Side-chain replacements in a minibinder against an ASCH domain protein

The target is an ASCH domain-containing protein from Actinomycetota, possibly one domain of a longer chain. The binding site spans helices, strands and loops and is rich in arginine and lysine, with nonpolar residues among them. All structures here are models, and every effect on binding is a prediction drawn from them, not a measurement.

Target sequence: MLFERRLRDGIADGTITATLRRWRRPQVVAGRTYRTGAGLVEVTAVDPVQPEELTQADARAAGFGSVDELLGHLHGPSDGHLYLLHFRRVAGPDPREALAADDGLDDAGVAAIDLRLARLDHASTRGPWTAAALRAIADHPGVRAADLAATLGRDVPSFKADVRKLKALGLTESLEVGYRLSPRGAAYLTHRP

Starting binder, 94 residues: GLIEKYAGISEETADAIVDFGLILLAYDEDNPGQIDKEIIKELIIIVIAFLISNGAQSYSLEDLESLDELDDEQLKDILEMAIDEYLEYEDESQ

Modelled complex:
Amino acid sequence: MLFERRLRDGIADGTITATLRRWRRPQVVAGRTYRTGAGLVEVTAVDPVQPEELTQADARAAGFGSVDELLGHLHGPSDGHLYLLHFRRVAGPDPREALAADDGLDDAGVAAIDLRLARLDHASTRGPWTAAALRAIADHPGVRAADLAATLGRDVPSFKADVRKLKALGLTESLEVGYRLSPRGAAYLTHRP
Amino acid sequence: GLIEKYAGISEETADAIVDFGLILLAYDEDNPGQIDKEIIKELIIIVIAFLISNGAQSYSLEDLESLDELDDEQLKDILEMAIDEYLEYEDESQ
Repeated sequence: MLFERRLRDGIADGTITATLRRWRRPQVVAGRTYRTGAGLVEVTAVDPVQPEELTQADARAAGFGSVDELLGHLHGPSDGHLYLLHFRRVAGPDPREALAADDGLDDAGVAAIDLRLARLDHASTRGPWTAAALRAIADHPGVRAADLAATLGRDVPSFKADVRKLKALGLTESLEVGYRLSPRGAAYLTHRP
Repeated sequence: GLIEKYAGISEETADAIVDFGLILLAYDEDNPGQIDKEIIKELIIIVIAFLISNGAQSYSLEDLESLDELDDEQLKDILEMAIDEYLEYEDESQ
């Protein structure tokens, strides 16, 4: 779900709990969790509304000083309907971070990672690369991405892009400088030395 | 519309677009302010339109109408989130 920069602090600390959208059809589902760039939120209600049904409390919950201000910032198609979304800030890690922390790989889990890495290697115009990248990160944790890329003969932007794909599989973590294997990535390499 | 324009792209084409988006984000990390904001917006639109067309959740076309109000950091964050959603979609659907 997209939010203006000025609202992101209130999303992050949980003080903003509503947003007004103009959509032809609801684009979110109550009970589901969404990324916002300011943290994870769970949508608790999707209420079709008319402008005259909006209250001062609704405006404040959405981070606006008045209903007129809330309506003045409304976007969407002119033939759309108004939906008042209610949500709450979800505490705890992103599910992708939880995946990275899970080192409990059985044979099926290892085989699933093998399949995903093979797909990345097959899609590469430079040939297979995932094993070399994982090994380099394992052997050189916290080494600058540029220096690590040089040891592999890789240009820096394409190497960083490829490591980001490994991170999406929960296998690596980004440090302030360089990378390390996640607990999941380390467990995987234990099975595939 | 935009969904129809990008709905027919293959997964191979979407992979290439996502790879380009990741390379741009990596380049910008070392070279801030060098990437045209319009390129970032276009990449966001393409990735999100592909995801919506393939039944992915978390985004809507109506959300794309607000991109012009966002600054460079917000646009990069959204591109990053859209790419993460694509990579998760690809992992689950294959």

Replacements are always in the binder. Each variant is built on and compared with the best design so far, called the template.

The first variant changes leucine 70 to phenylalanine and aspartate 91 to phenylalanine. Leu70, in a loop, has no steady target contact, while Asp91, on helix 5, forms a salt bridge with target Arg116. The variant is predicted to bind more tightly and becomes the template. Phe70 grazes target Glu4, and Phe91 packs against target Leu99, Arg116 and Leu169. The added nonpolar contact probably outweighs the lost salt bridge, though either replacement could contribute.

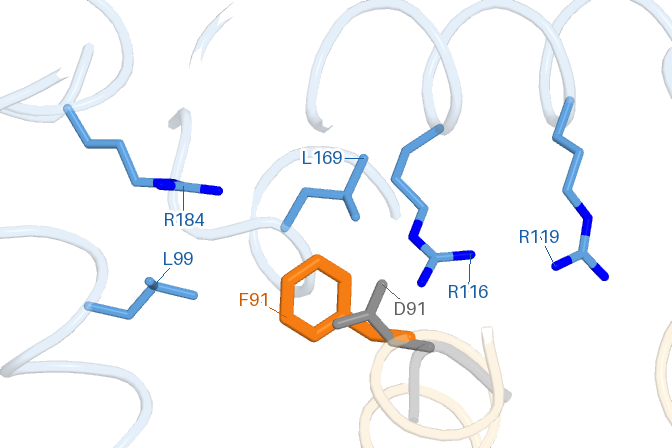
Aspartate 91 to phenylalanine near target Leu99, Arg116 and Leu169, with the old side chain gray, the new one orange and target residues blue. Throughout, dashed lines are the polar contacts of just the one model drawn; the text goes by what most predictions agree on, which may be fewer bonds.

Next come isoleucine 23 to alanine, on helix 2, and leucine 87 to glutamine, on helix 5. Ile23 brushes target Pro157, Ser158 and Ala161, and Leu87 rests on target Ala168. The pair comes out far behind in the prediction, with no reliable placement on the target. Both remove nonpolar surface, which may support the binder's fold as well as its interface.

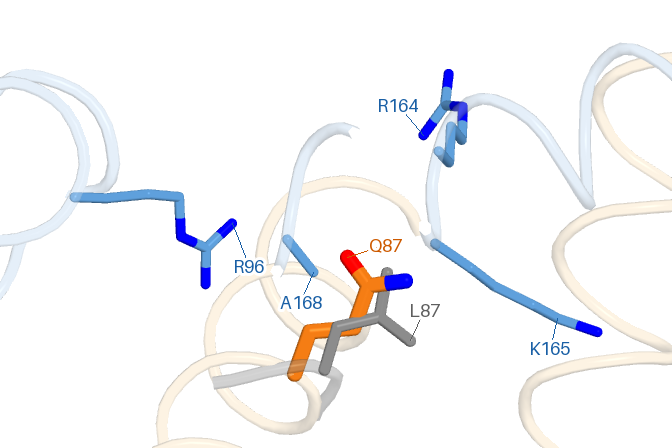
Leucine 87 to glutamine near target Arg164, Lys165 and Ala168.

Another variant combines glutamate 29 to tyrosine, aspartate 84 to alanine and glutamate 88 to aspartate. The original residues all form salt bridges with the target: Glu29 with Lys160, Asp84 with Arg96 and Arg164, and Glu88 with Arg35 and Arg96. Predicted binding is much weaker, and the complex cannot be modeled with confidence. Removing two carboxylates and shortening a third plausibly costs too much charge pairing.

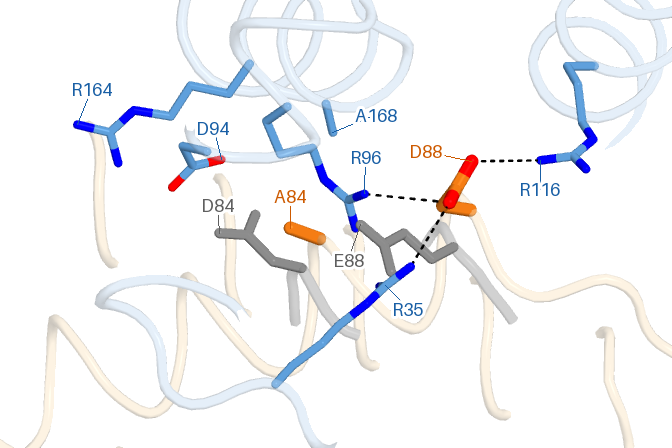
Glutamate 88 to aspartate and aspartate 84 to alanine near target Arg35, Arg96 and Arg164.

Alanine 26 to serine is paired with glutamate 73 to arginine. Ala26, on helix 2, sits against target Pro157 and Lys160, and Glu73, on helix 5, only skims target Arg5. This variant is predicted to bind more weakly. Both new residues keep those contacts, but binder Glu90 loses a salt bridge with target Arg119. A hydroxyl in a nonpolar spot or a positive charge near Arg5 may be responsible.

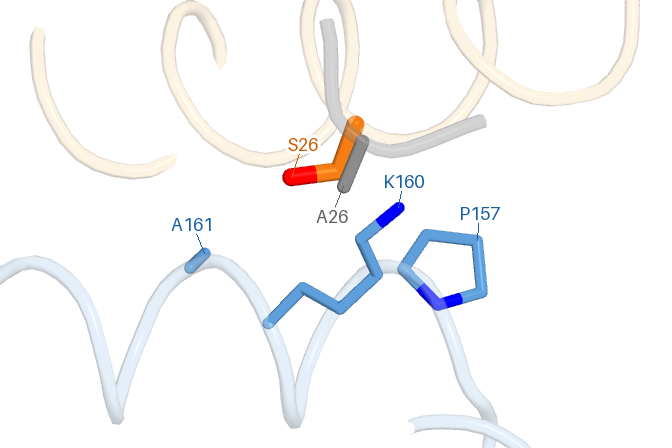
Alanine 26 to serine near target Pro157, Lys160 and Ala161.

Alanine 26 to isoleucine follows, with tyrosine 27 to phenylalanine and glutamate 88 to lysine. Ala26 and Tyr27 both lean on target Pro157, and Glu88 pairs with target Arg35 and Arg96. The prediction puts this variant well behind. Ile26 also reaches target Ala161, Phe27 loses steady contact, and Lys88 merely lies against Arg96. Binder Glu29 and Asp30 both release target Lys160, suggesting that the bulkier isoleucine displaces helix 2, although the charge reversal may also hurt.

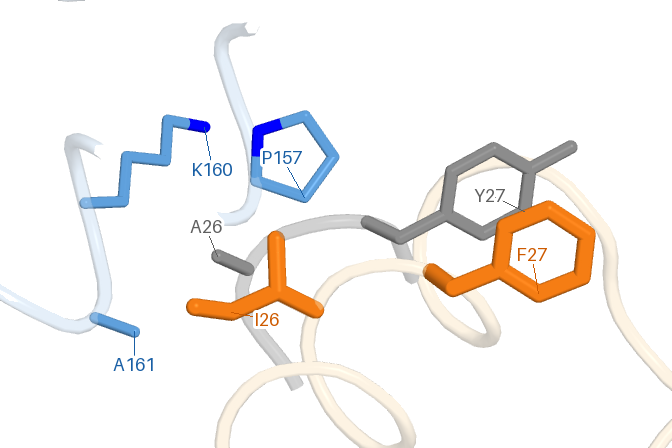
Alanine 26 to isoleucine and tyrosine 27 to phenylalanine near target Pro157, Lys160 and Ala161.

The next variant changes leucine 22 to valine and aspartate 84 to asparagine. Leu22, on helix 2, packs against target Ala161, Arg164 and Lys165, while Asp84 bridges target Arg96 and Arg164. It is predicted to bind far more weakly, and its position on the target is uncertain. Valine has less reach than leucine and asparagine lacks aspartate's charge, so either could explain the loss.

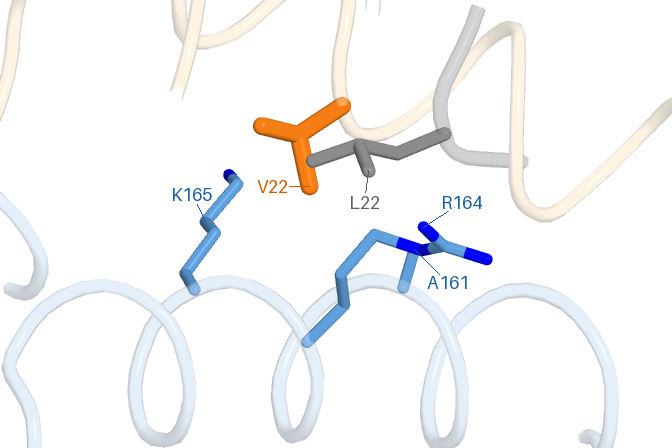
Leucine 22 to valine near target Ala161, Arg164 and Lys165.

Leucine 22 to tryptophan alters the same packing site, alongside aspartate 30 to valine, where Asp30 pairs with target Lys160. The variant falls far behind in the prediction and yields no trustworthy complex. Tryptophan may be too large for the space, and valine cannot form the salt bridge.

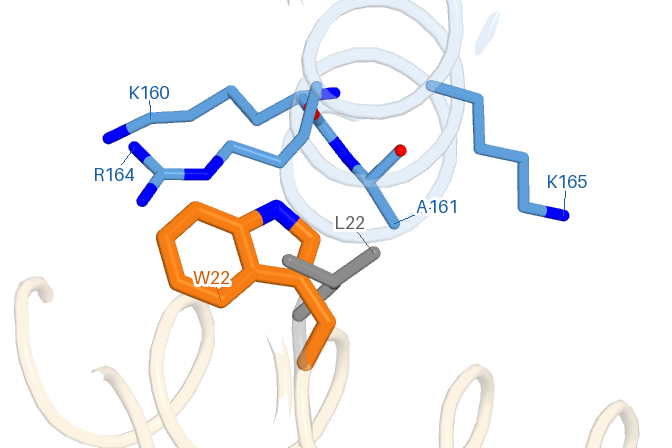
Leucine 22 to tryptophan near target Ala161, Arg164 and Lys165.

Glutamine 57 to glutamate, methionine 81 to glutamine and phenylalanine 91 to aspartate are made together. Gln57, in a loop, hydrogen-bonds to target Arg32; Met81, on helix 5, covers target Leu2, Thr36 and Gly37; and Phe91 meets target Leu99, Arg116 and Leu169. Weaker binding is predicted. Glu57 and Asp91 form salt bridges with Arg32 and Arg116, respectively, while Gln81 makes only glancing contacts. The new charge pairs apparently fail to repay the lost nonpolar packing.

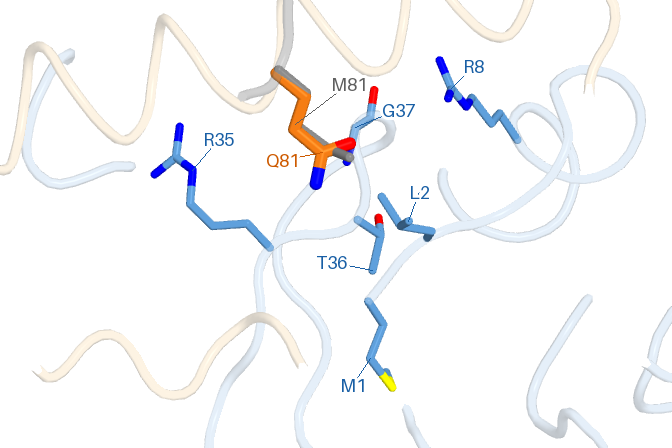
Methionine 81 to glutamine near target Met1, Leu2, Arg8, Thr36 and Gly37.

Glutamate 69 to lysine accompanies glutamate 90 to leucine. Glu69, on helix 4, lies against target His75, and Glu90, on helix 5, pairs with target Arg119. This variant comes out ahead in the prediction and is the new template. Lys69 stays on His75, Leu90 packs against Arg119, and binder Phe91 gains target Leu120, although binder Asp63 loses its salt bridge with target Arg21. A larger nonpolar patch at the end of helix 5 is a plausible cause.

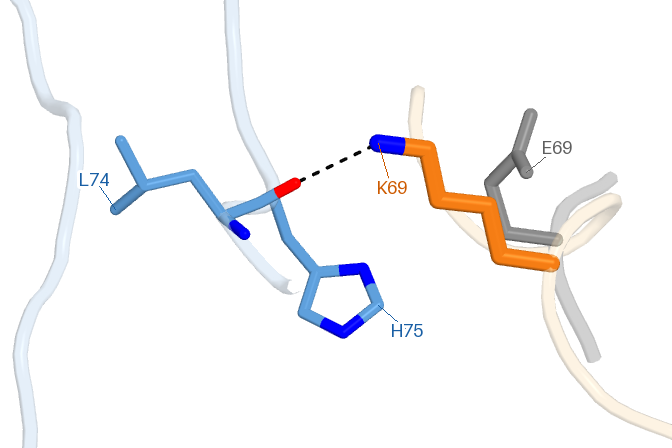
Glutamate 69 to lysine near target Leu74 and His75.

Glutamine 57 to glutamate returns, now with tyrosine 59 to phenylalanine. These loop residues touch target Arg32 and Leu2, respectively. Predicted binding is essentially unchanged, and the template is kept. Glu57 turns a hydrogen bond into a salt bridge, while Phe59 drifts off Leu2. The effects may cancel, or both may be small.

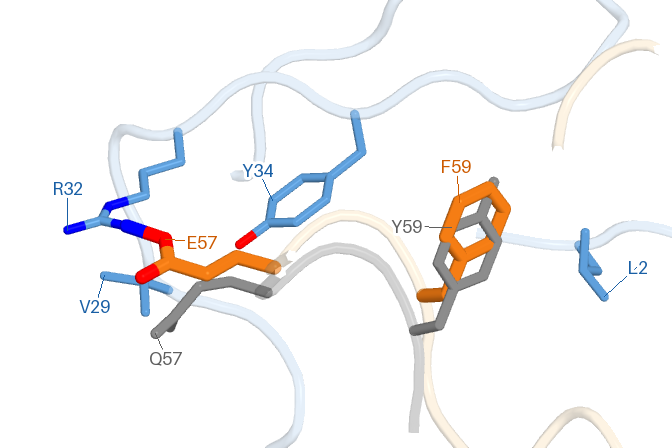
Glutamine 57 to glutamate and tyrosine 59 to phenylalanine near target Leu2, Arg32 and Tyr34.

Another variant carries alanine 26 to lysine, glutamate 29 to arginine and aspartate 77 to asparagine. Ala26 and Glu29 both contact target Lys160, and Asp77, on helix 5, pairs with target Arg8. It is predicted to bind much more weakly, with no dependable binding geometry. All three replacements make the binder more positive opposite basic residues, so repulsion is a likely factor.

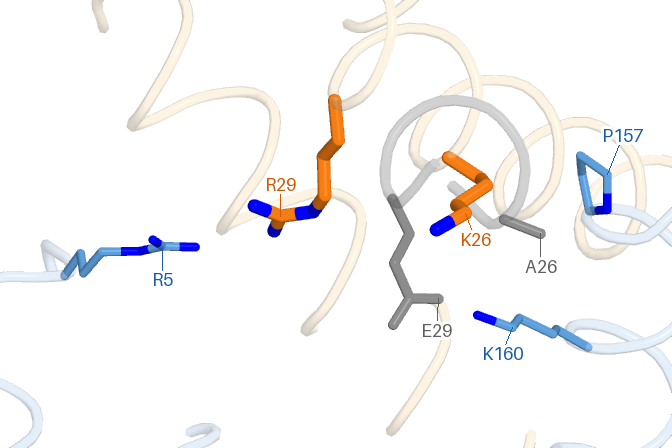
Alanine 26 to lysine and glutamate 29 to arginine near target Pro157 and Lys160.

Aspartate 19 to alanine is combined with leucine 22 to lysine. Asp19, on helix 2, pairs with target Lys165 despite lying near target Asp162, and Leu22 packs beside it. In the prediction the variant trails by a wide margin and cannot be placed confidently. It removes the partner of Lys165 and probably brings a positive charge close to that lysine and target Arg164.

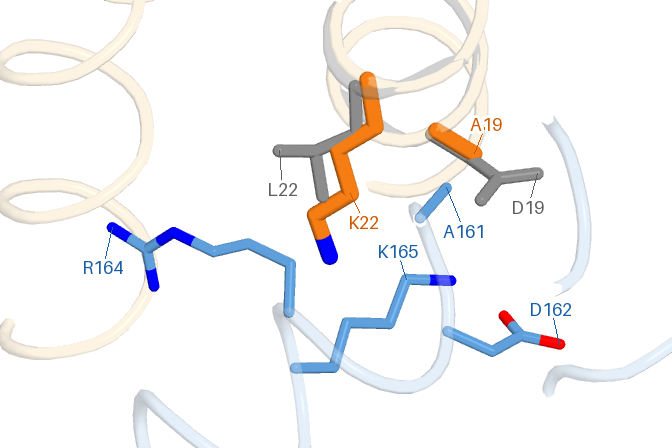
Leucine 22 to lysine and aspartate 19 to alanine, overlaid on the template's pose, near target Asp162, Arg164 and Lys165.

Serine 58 to aspartate and glutamine 74 to aspartate are joined by methionine 81 to glutamine. Ser58, in a loop, shares a backbone hydrogen bond with target Met1, while on helix 5 Gln74 touches target Arg5 and Met81 touches target Thr36. Tighter binding is predicted, and this variant takes over as the template. Asp58 keeps its bond and adds one to the backbone of target Arg35, Asp74 bonds to the Arg5 backbone, and Gln81 bonds to the Met1 backbone and target Arg8. This polar network may explain the gain. Gln81 made no such bonds in the earlier variant, so its value seems to depend on its surroundings.

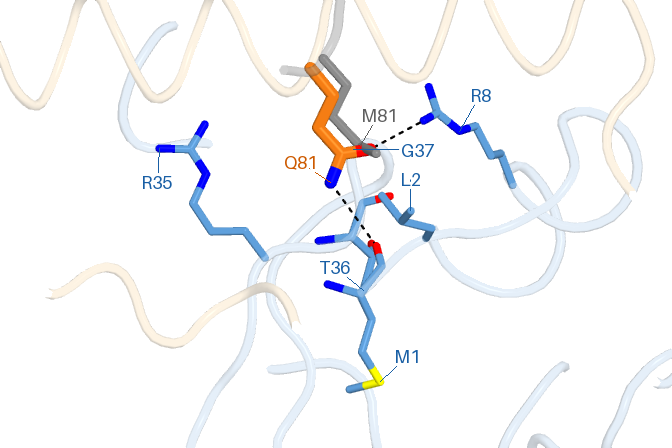
Methionine 81 to glutamine near target Met1, Arg8, Thr36 and Gly37.

Leucine 22 to methionine comes with glutamate 88 to proline. Leu22 contacts target Ala161, Arg164 and Lys165, and Glu88 pairs with target Arg35 and Arg96. The variant is about level in the prediction, so the template stays. Met22 keeps the same partners, as suits a flexible nonpolar residue of similar size. Pro88 has no steady contact, suggesting that the salt bridges there are dispensable.

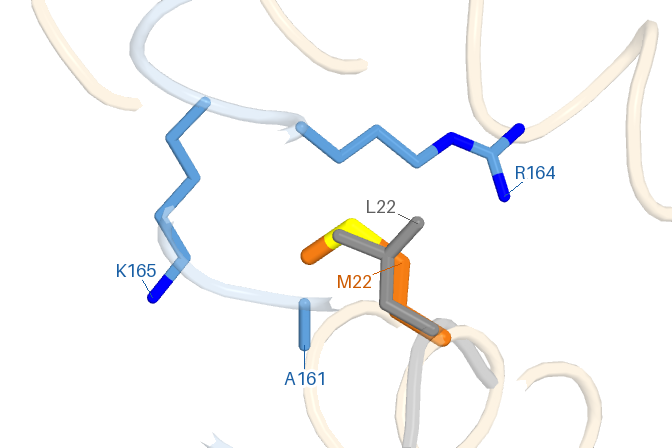
Leucine 22 to methionine near target Ala161, Arg164 and Lys165.

Leucine 22 to proline is tested with serine 66 to lysine and lysine 69 to serine. Leu22 has its usual partners; on helix 4, Ser66 and Lys69 both touch target His75, and Ser66 bonds to the backbone of target Gly76. The variant comes out far behind in the prediction. Ser69 hydrogen-bonds to His75, but Lys66 loses the Gly76 bond and lies against the like-charged target Arg21. Pro22 retains only target Ala161, and binder Ala26 and Glu29 leave target Lys160, consistent with proline distorting helix 2.

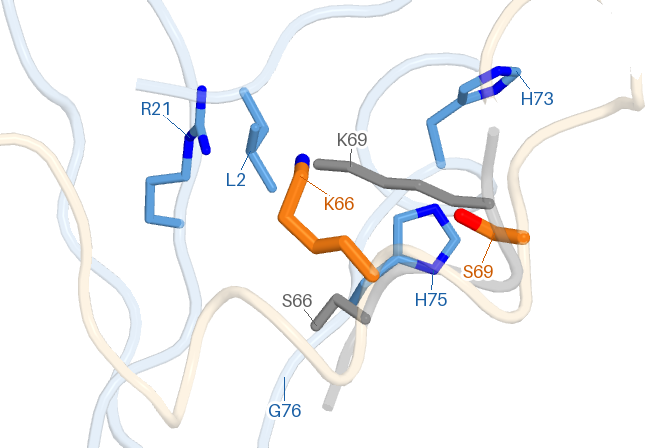
Serine 66 to lysine and lysine 69 to serine near target Arg21, His75 and Gly76.

The best design is therefore the template carrying Asp58, Lys69, Phe70, Asp74, Gln81, Leu90 and Phe91. It is predicted to bind much more tightly than the starting binder, with a confidently modeled interface.

Final binder: GLIEKYAGISEETADAIVDFGLILLAYDEDNPGQIDKEIIKELIIIVIAFLISNGAQDYSLEDLESLDKFDDEDLKDILEQAIDEYLEYLFESQ

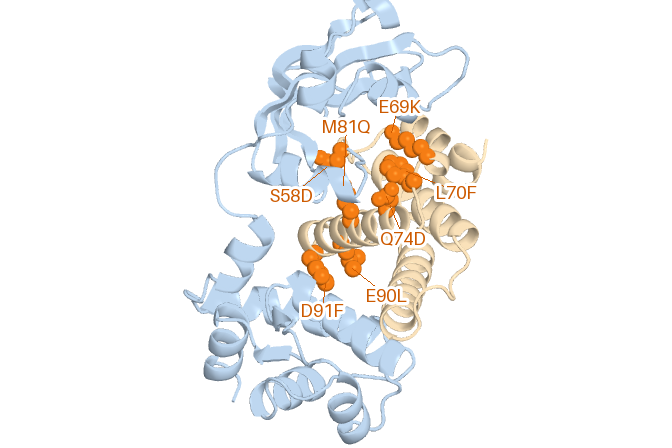
The final complex, with the target pale blue, the binder pale orange and side chains that differ from the start as orange spheres.

The predictions favor an acidic binder with well-fitted nonpolar contacts, although no replacement was tested alone. On helix 2, they favor leucine or methionine at 22, alanine at 26, and carboxylates at 19, 29 and 30 facing target Lys165 and Lys160. On helix 5, they favor aspartate at 84 between target Arg96 and Arg164, and nonpolar residues at 87, 90 and 91 against target Ala168, Arg119 and Leu169. Near the target's amino terminus, they favor hydrogen-bonding side chains at 58, 74 and 81 together. Positions 57 and 88 appear more forgiving. They disfavor removing the charge at 84, adding positive charge to helix 2, enlarging residue 26, and placing valine, tryptophan, lysine or proline at 22.